Our target is a ChsH2 C-terminal OB-fold domain-containing protein from Bacillales. The site we are looking at combines strands, loops and a short helical stretch, with charged residues among hydrophobic ones.

Here is the target sequence: MAMVQVYECTQCEKKFAQQKWICPKCKNTEFHIKEVSGEGKVFSFTTIHVSSQEFSHLTPYSVALVDLQDGVRLTGRIMEKVEINDKVKCISNEDNTFVFEKISGIAGN

And here is our starting nanobody: QVQLQESGGGLVQAGGSLRLSCAASGSISANSVEGWYRQAPGKEREFVAAIIFRVITRYADSVKGRFTISRDNAKNTVYLQMNSLKPEDTAVYYCAVLDLLNPSRSYWGQGTQVTVSS

Folding the sequences together gives this model.
């Protein structure tokens, strides 16, 4: 499981998946980078199909909003069918791209 | 703009091994499909193996257990390790990249010949 890097406001401790210049909650301008658990739950999803003839068999995949256990919501990619409330874990977070797979009893990669 | 160059093809006896390389000249984001395809004379190009999002691997049924795809991020290079080669693996092997952020764009190498003698 890959950890997820978040930006935590140094004053109110609100966490964000994206870098902020000013905390929208308390107006503080300083943040730490913190690693949090990559476990979460599917909040919503959409299915992406690629129309390229050569690659269509490697899609579709899901793009999902994932609620992490610490309360941060982020966008991830999942190469399997998902439903709302499915439990997932992050397996990669390189290049600002989060990749998830299902947890427990469902075959993953 | 990405340019792909395959290498590592050649002539090998059945049961042998080859390792193909696909070097990319340009940045390939993690939002990508990086794959190997092959085409034998008189046949349609067929899927062999892919890495998706730099972490998820997929294989055609005909090569599972014999071929392994991998990626070296520092060298921006994708490899296909081909073991237990059979005459039916004889083909021109192409590497290809699909940019999932711009899915109308795909990039293809020129191909490398693999010939497996019986």
């Amino acid at each position: 499981m890959a950890m997820v890097q978040v930006y935590e406001c140094t004053q109110c401790e609100k966490k964000f998946a994206q870098q902020k210049w000013i905390c929208p909650k308390c107006k503080n301008t300083e943040f730490h980078i913190k690693e949090v658990s990559g476990e979460g739950k599917v909040f919503s999803f959409t299915t992406i199909h690629v129309s390229s003839q050569e690659f269509s068999h490697l899609t579709p995949y899901s793009v999902a909003l994932v609620d992490l256990q610490d309360g941060v919501r982020l966008t991830g990619r999942i190469m399997e069918k998902v439903e709302i409330n499915d439990k997932v874990k992050c397996i990669s977070n390189e290049d600002n791209t989060f990749v998830f797979e299902k947890i427990s009893g469902i075959a993953g990669n | 703009q990405v340019q792909l160059q395959e290498s590592g093809g050649g002539l090998v006896q059945a049961g042998g091994s080859l390792r193909l390389s696909c070097a990319a000249s340009g940045s390939i984001s993690a939002n990508s499909v990086e794959g190997w395809y092959r085409q034998a004379p008189g046949k349609e190009r067929e899927f062999v193996a892919a890495i998706i999002f730099r972490v998820i691997t997929r294989y055609a049924d005909s090569v599972k257990g014999r071929f392994t795809i991998s990626r070296d991020n520092a060298k921006n290079t994708v490899y296909l390790q081909m073991n237990s080669l059979k005459p039916e693996d004889t083909a021109v092997y192409y590497c290809a990249v699909l940019d999932l952020l711009n899915p109308s764009r795909s990039y293809w190498g020129q191909g490398t010949q693999v010939t497996v003698s019986s």

Every structure and binding effect you will meet is computed, and none is measured. Numbering runs sequentially along each chain and follows no antibody scheme.

At the outset, the binder's CDR1 reaches target R77 and T97, CDR2 lies over target M79 and V99, and CDR3 and the framework meet around target F55. We compare each mutant with the best design so far, which we call the parent.

We begin with S29T+A50S+L101M, which is predicted to bind more tightly. In CDR3, L101 has no steady partner, whereas the longer, flexible methionine reaches target I48. Binder T29 only grazes target D95, as serine does, and binder S50 brushes target H57 as well as L58. The methionine is a plausible explanation, though we cannot separate the three mutations. Together they become the parent.

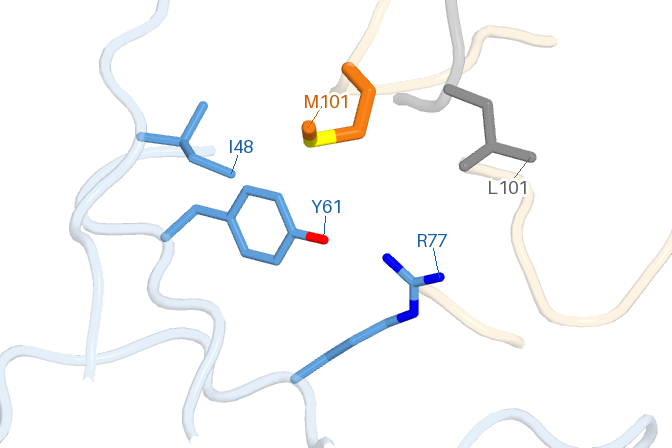
Here is L101M beside target I48, Y61 and R77, with the old side chain gray, the new one orange and the target's residues blue. In every panel, a dashed line is a polar contact in that particular model; some don't hold up in repeat predictions, and the text doesn't count them.

Next comes N31G, in CDR1, and it is expected to help. Asparagine hydrogen-bonds to target R77 and T97, while glycine gives up T97 and bonds to R77 through its backbone. Removing the side chain may let the loop settle against that arginine. Binder R58 also comes to rest on target M79. We carry G31 forward.

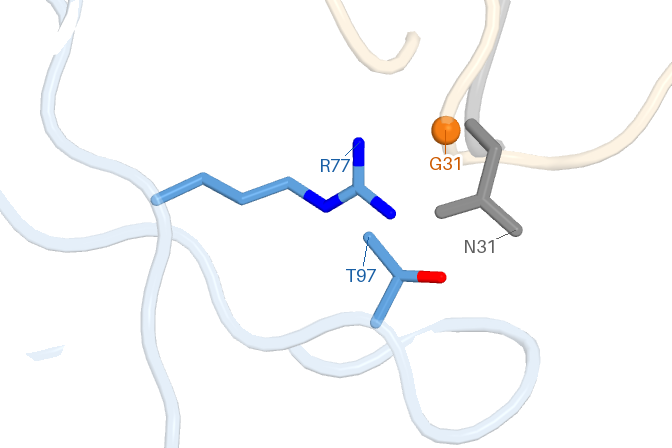
This is N31G with target R77 and T97.

G31H+F53E+R54Y is expected to hurt badly. In the parent, F53 of CDR2 nestles among target Y61, R77, M79 and V99, and binder R54 forms salt bridges with target E94 and D95. The mutant cannot be placed reliably, so we can only infer that putting a charge in a largely hydrophobic patch, removing salt bridges or crowding CDR1 is costly.

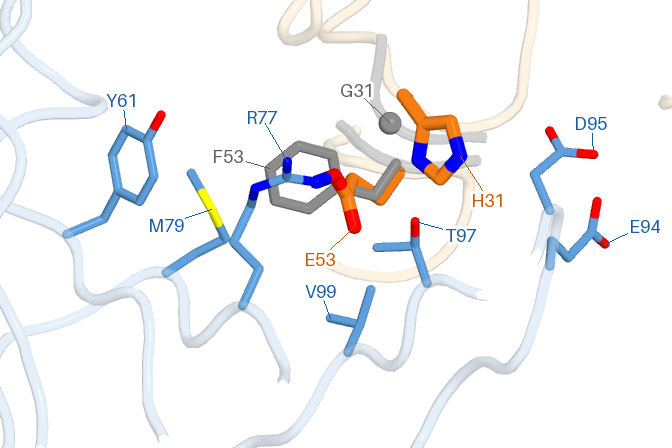
F53E and G31H appear with target residues including Y61, R77, M79 and V99.

With G31D+S50A+I56V, the nanobody is predicted to bind more weakly. Binder D31 trades the backbone hydrogen bond for a salt bridge with target R77, so an attractive charge pair is no guarantee of progress. In CDR2, the shorter V56 keeps target M79 but loses I91, and alanine no longer brushes target H57. We keep the parent.

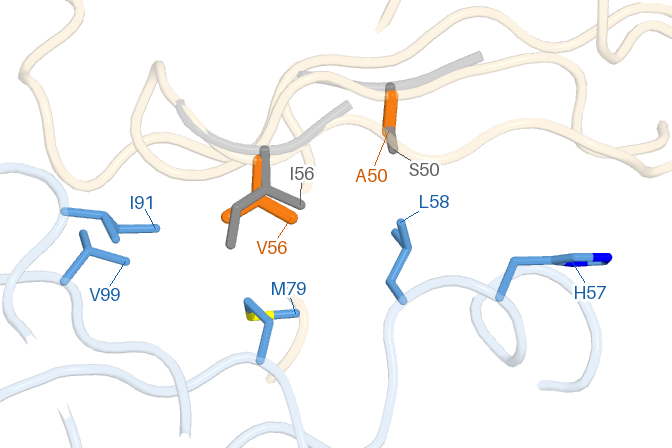
I56V and S50A are shown among target H57, L58, M79, I91 and V99.

Now take I52L+F53L+R54K, which is predicted to bind far more weakly. The parent's I52 rests on target L58 and M79, beside the F53 patch and the R54 salt bridges. Each mutation preserves hydrophobicity or charge, yet no trustworthy pose emerges. This stretch of CDR2 seems to depend on shape as well as chemical class.

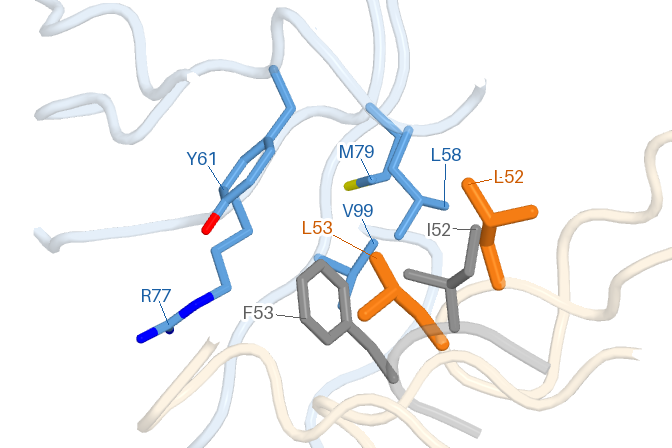
Here are F53L and I52L with target L58, Y61, R77, M79 and V99.

F53L+R58K+L98F is expected to hurt. Binder L53 loses the ring's contact with target Y61. Binder R58 hydrogen-bonds to the backbone of target H57 and M79, but lysine, without arginine's broad tip, holds only H57. Binder F98 keeps leucine's partners, target F55 and L58. The bond from binder G31 to target R77 also disappears, so the blame may be shared.

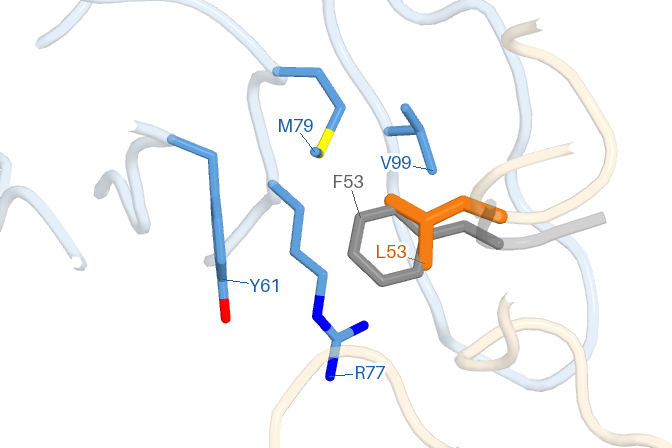
F53L is drawn against target Y61, R77, M79 and V99.

The single mutation V33L is expected to hurt a great deal. In CDR1, valine touches target L58, and leucine adds F55. Elsewhere, however, binder G31 loses its bond to target R77, binder F53 leaves target Y61, and framework Y37 leaves target H57. Other contacts form, but the extra bulk probably nudges the nanobody out of its better seating.

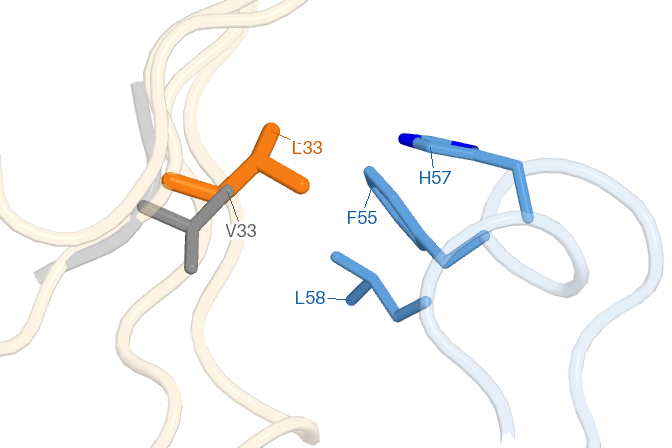
This view shows V33L with target F55, H57 and L58.

R58G+L98M+L100P is predicted to bind much more weakly. Glycine abandons the arginine's hydrogen bonds to the target backbone. Binder L100 spans target L58, Y61 and M79, whereas proline retains only Y61 and may constrain CDR3. Binder M98 still meets target F55 and L58, making the other two mutations the likelier causes.

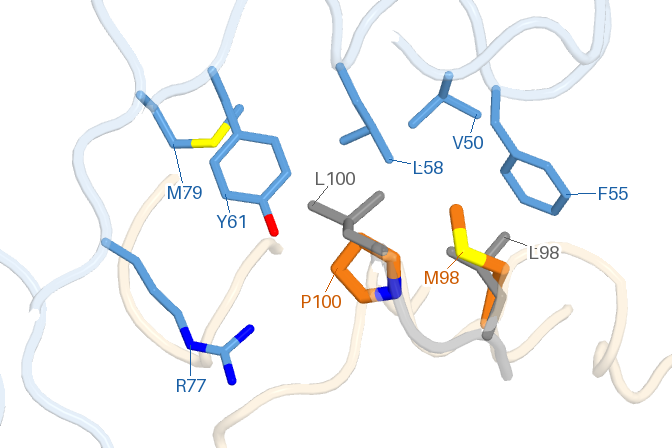
L100P and L98M appear with target residues including F55, L58, Y61 and M79.

We turn to A30M+V55Q+R58Y, which is expected to hurt severely. Binder M30 finds no partners beyond alanine's, target E94, D95 and T97. Binder V55 lies against target I91, S92 and V99, and glutamine exchanges that packing for a hydrogen bond to the I91 backbone. Binder Y58 leans on target H57 and L58 without arginine's hydrogen bonds. The new interactions apparently cannot replace the old.

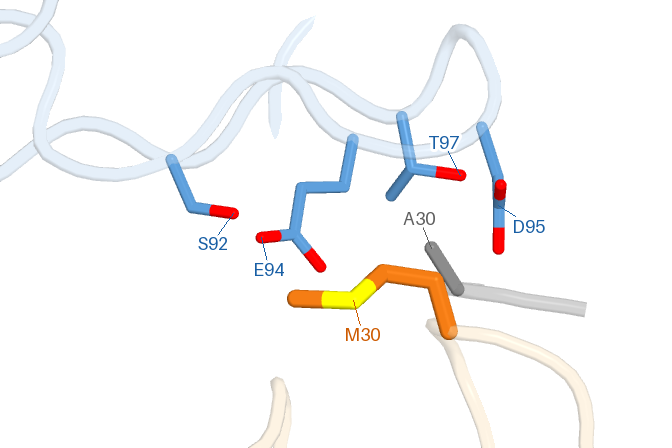
Here is A30M beside target S92, E94, D95 and T97.

The mutant F53N+R54K+L100R is predicted to bind far more weakly. In the parent, F53 and L100 both cover target Y61 and M79. We have no dependable pose to inspect, but polar and charged replacements would plausibly suit that hydrophobic surface poorly.

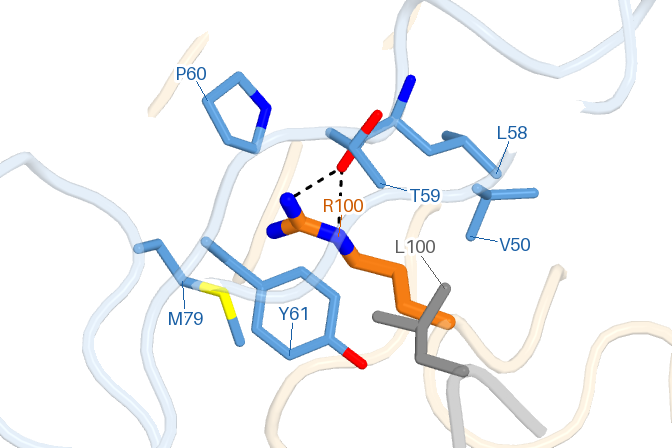
L100R is shown with target residues including L58, Y61 and M79.

On its own, L100I is expected to make little difference. Isoleucine covers target L58, Y61 and M79 just as leucine does, suggesting that either isomer fits. Binder P103 settles onto target V50 and F55, while binder W108 loses target E54. The parent stays as it is.

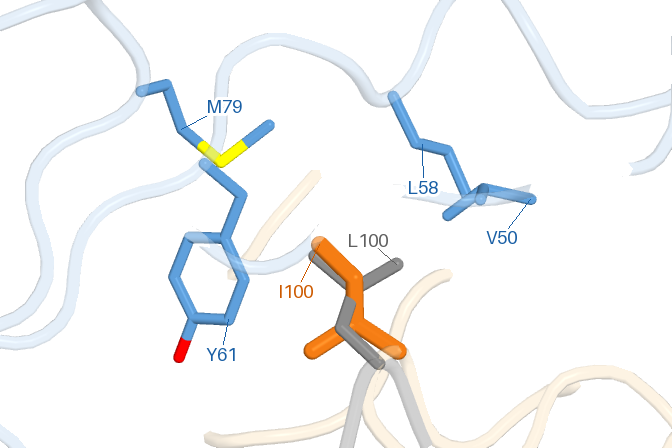
This is L100I among target V50, L58, Y61 and M79.

F53L+I56F+L98T is predicted to bind more weakly. Binder L53 again misses target Y61, and the smaller binder T98 keeps target F55 but loses L58. The ring of binder F56 adds target V99, though neighboring V55 slips off target S92. Binder G31 also loses its bond to target R77, and these losses seem to outweigh the gains.

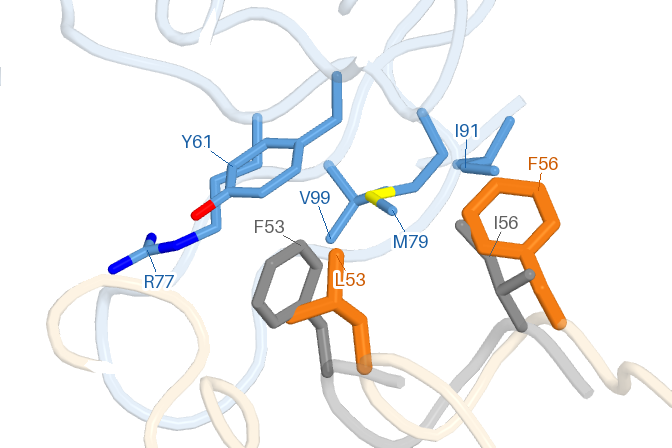
F53L and I56F are drawn with target Y61, R77, M79, I91 and V99.

L100I+P103V+S106T is predicted to bind more tightly. Binder I100 keeps leucine's partners. Where the parent's P103 only skims the target and S106 has no steady contact, valine and threonine both press against target F55, their methyl groups suiting its aromatic ring. Since L100I alone changes little, these two probably supply the gain, even as binder L98 loses target L58. This mutant becomes the parent.

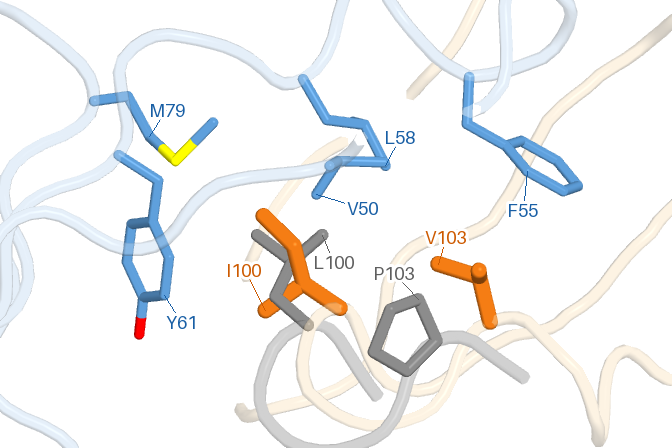
Here are L100I and P103V with target V50, F55, L58, Y61 and M79.

F53L+I56L+R58W is expected to hurt considerably. Binder L56 preserves contact with target M79 and I91, but binder L53 once more falls short of target Y61. Tryptophan rests on target H57 without arginine's hydrogen bonds to the backbone, and binder G31 lets go of target R77. Bulk seems a poor substitute for those polar links.

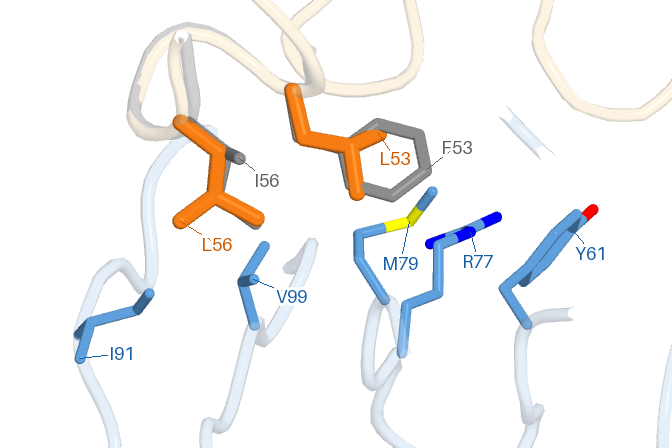
This view shows F53L and I56L with target Y61, R77, M79, I91 and V99.

With A30R, predicted binding is essentially unchanged. Arginine forms salt bridges with target E94 and D95, but binder R54 loses its own bridges to those same residues, and alanine's backbone hydrogen bond to D95 goes too. The acidic loop appears simply to swap partners, and we retain alanine.

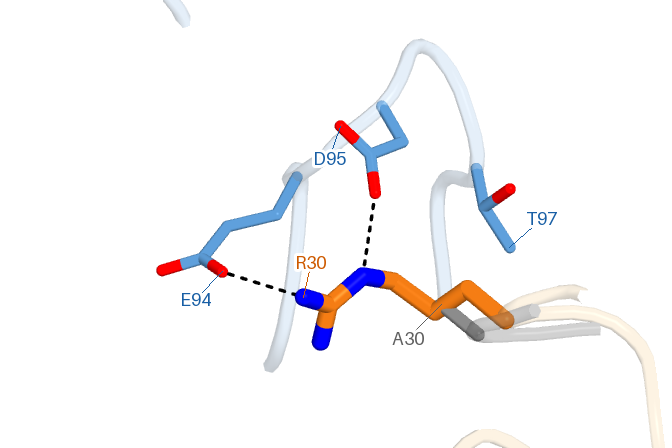
A30R appears beside target E94, D95 and T97.

A30L+S50G+R58N is predicted to bind much more weakly. In this parent, A30 sits against the target's acidic loop, S50 hydrogen-bonds to target H57, and R58 holds the target backbone. The mutant has no reliable placement, so its contacts cannot explain the result, though glycine lacks serine's hydroxyl and asparagine lacks arginine's reach.

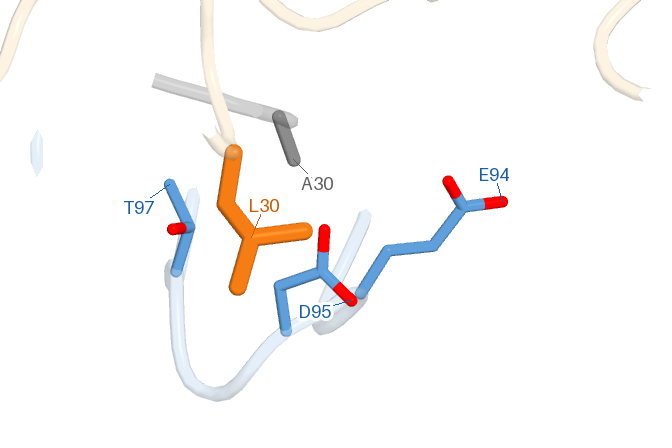
A30L is laid onto the parent's pose, with target E94, D95 and T97.

That leaves S29T+N31G+A50S+L100I+L101M+P103V+S106T as our best design. It is predicted to bind far more tightly than the starting nanobody, and its interface is modelled with confidence.

Here is its sequence: QVQLQESGGGLVQAGGSLRLSCAASGSITAGSVEGWYRQAPGKEREFVASIIFRVITRYADSVKGRFTISRDNAKNTVYLQMNSLKPEDTAVYYCAVLDIMNVSRTYWGQGTQVTVSS

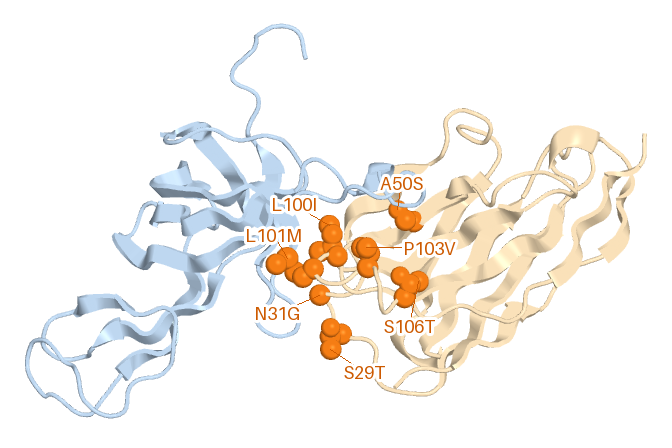
The whole complex shows the target in pale blue and the binder in pale orange, with side chains that differ from the start as orange spheres.

So what does this target want? In CDR2, the predictions favor the aromatic F53 against target Y61, R77, M79 and V99, flanked by the binder's branched hydrophobic I52, V55 and I56. They favor surrounding target F55 with framework Y37 and W108 and with L98, V103 and T106 of CDR3. Binder position 100 takes leucine or isoleucine, and binder M101 extends to target I48.

Around that packing, they favor glycine at binder position 31, its backbone bonded to target R77, and a small valine at binder position 33. They also keep binder S50 bonded to target H57, binder R54 paired with target E94 and D95, and binder R58 reaching the backbone of target H57 and M79.

They argue against extra bulk at binder position 33, and see no gain from a second arginine at the acidic loop. Every mutant that replaces binder F53 or R58 is predicted to bind more weakly, although those mutations always come with others. Above all, the predictions favor adding packing where it leaves the existing hydrogen bonds intact.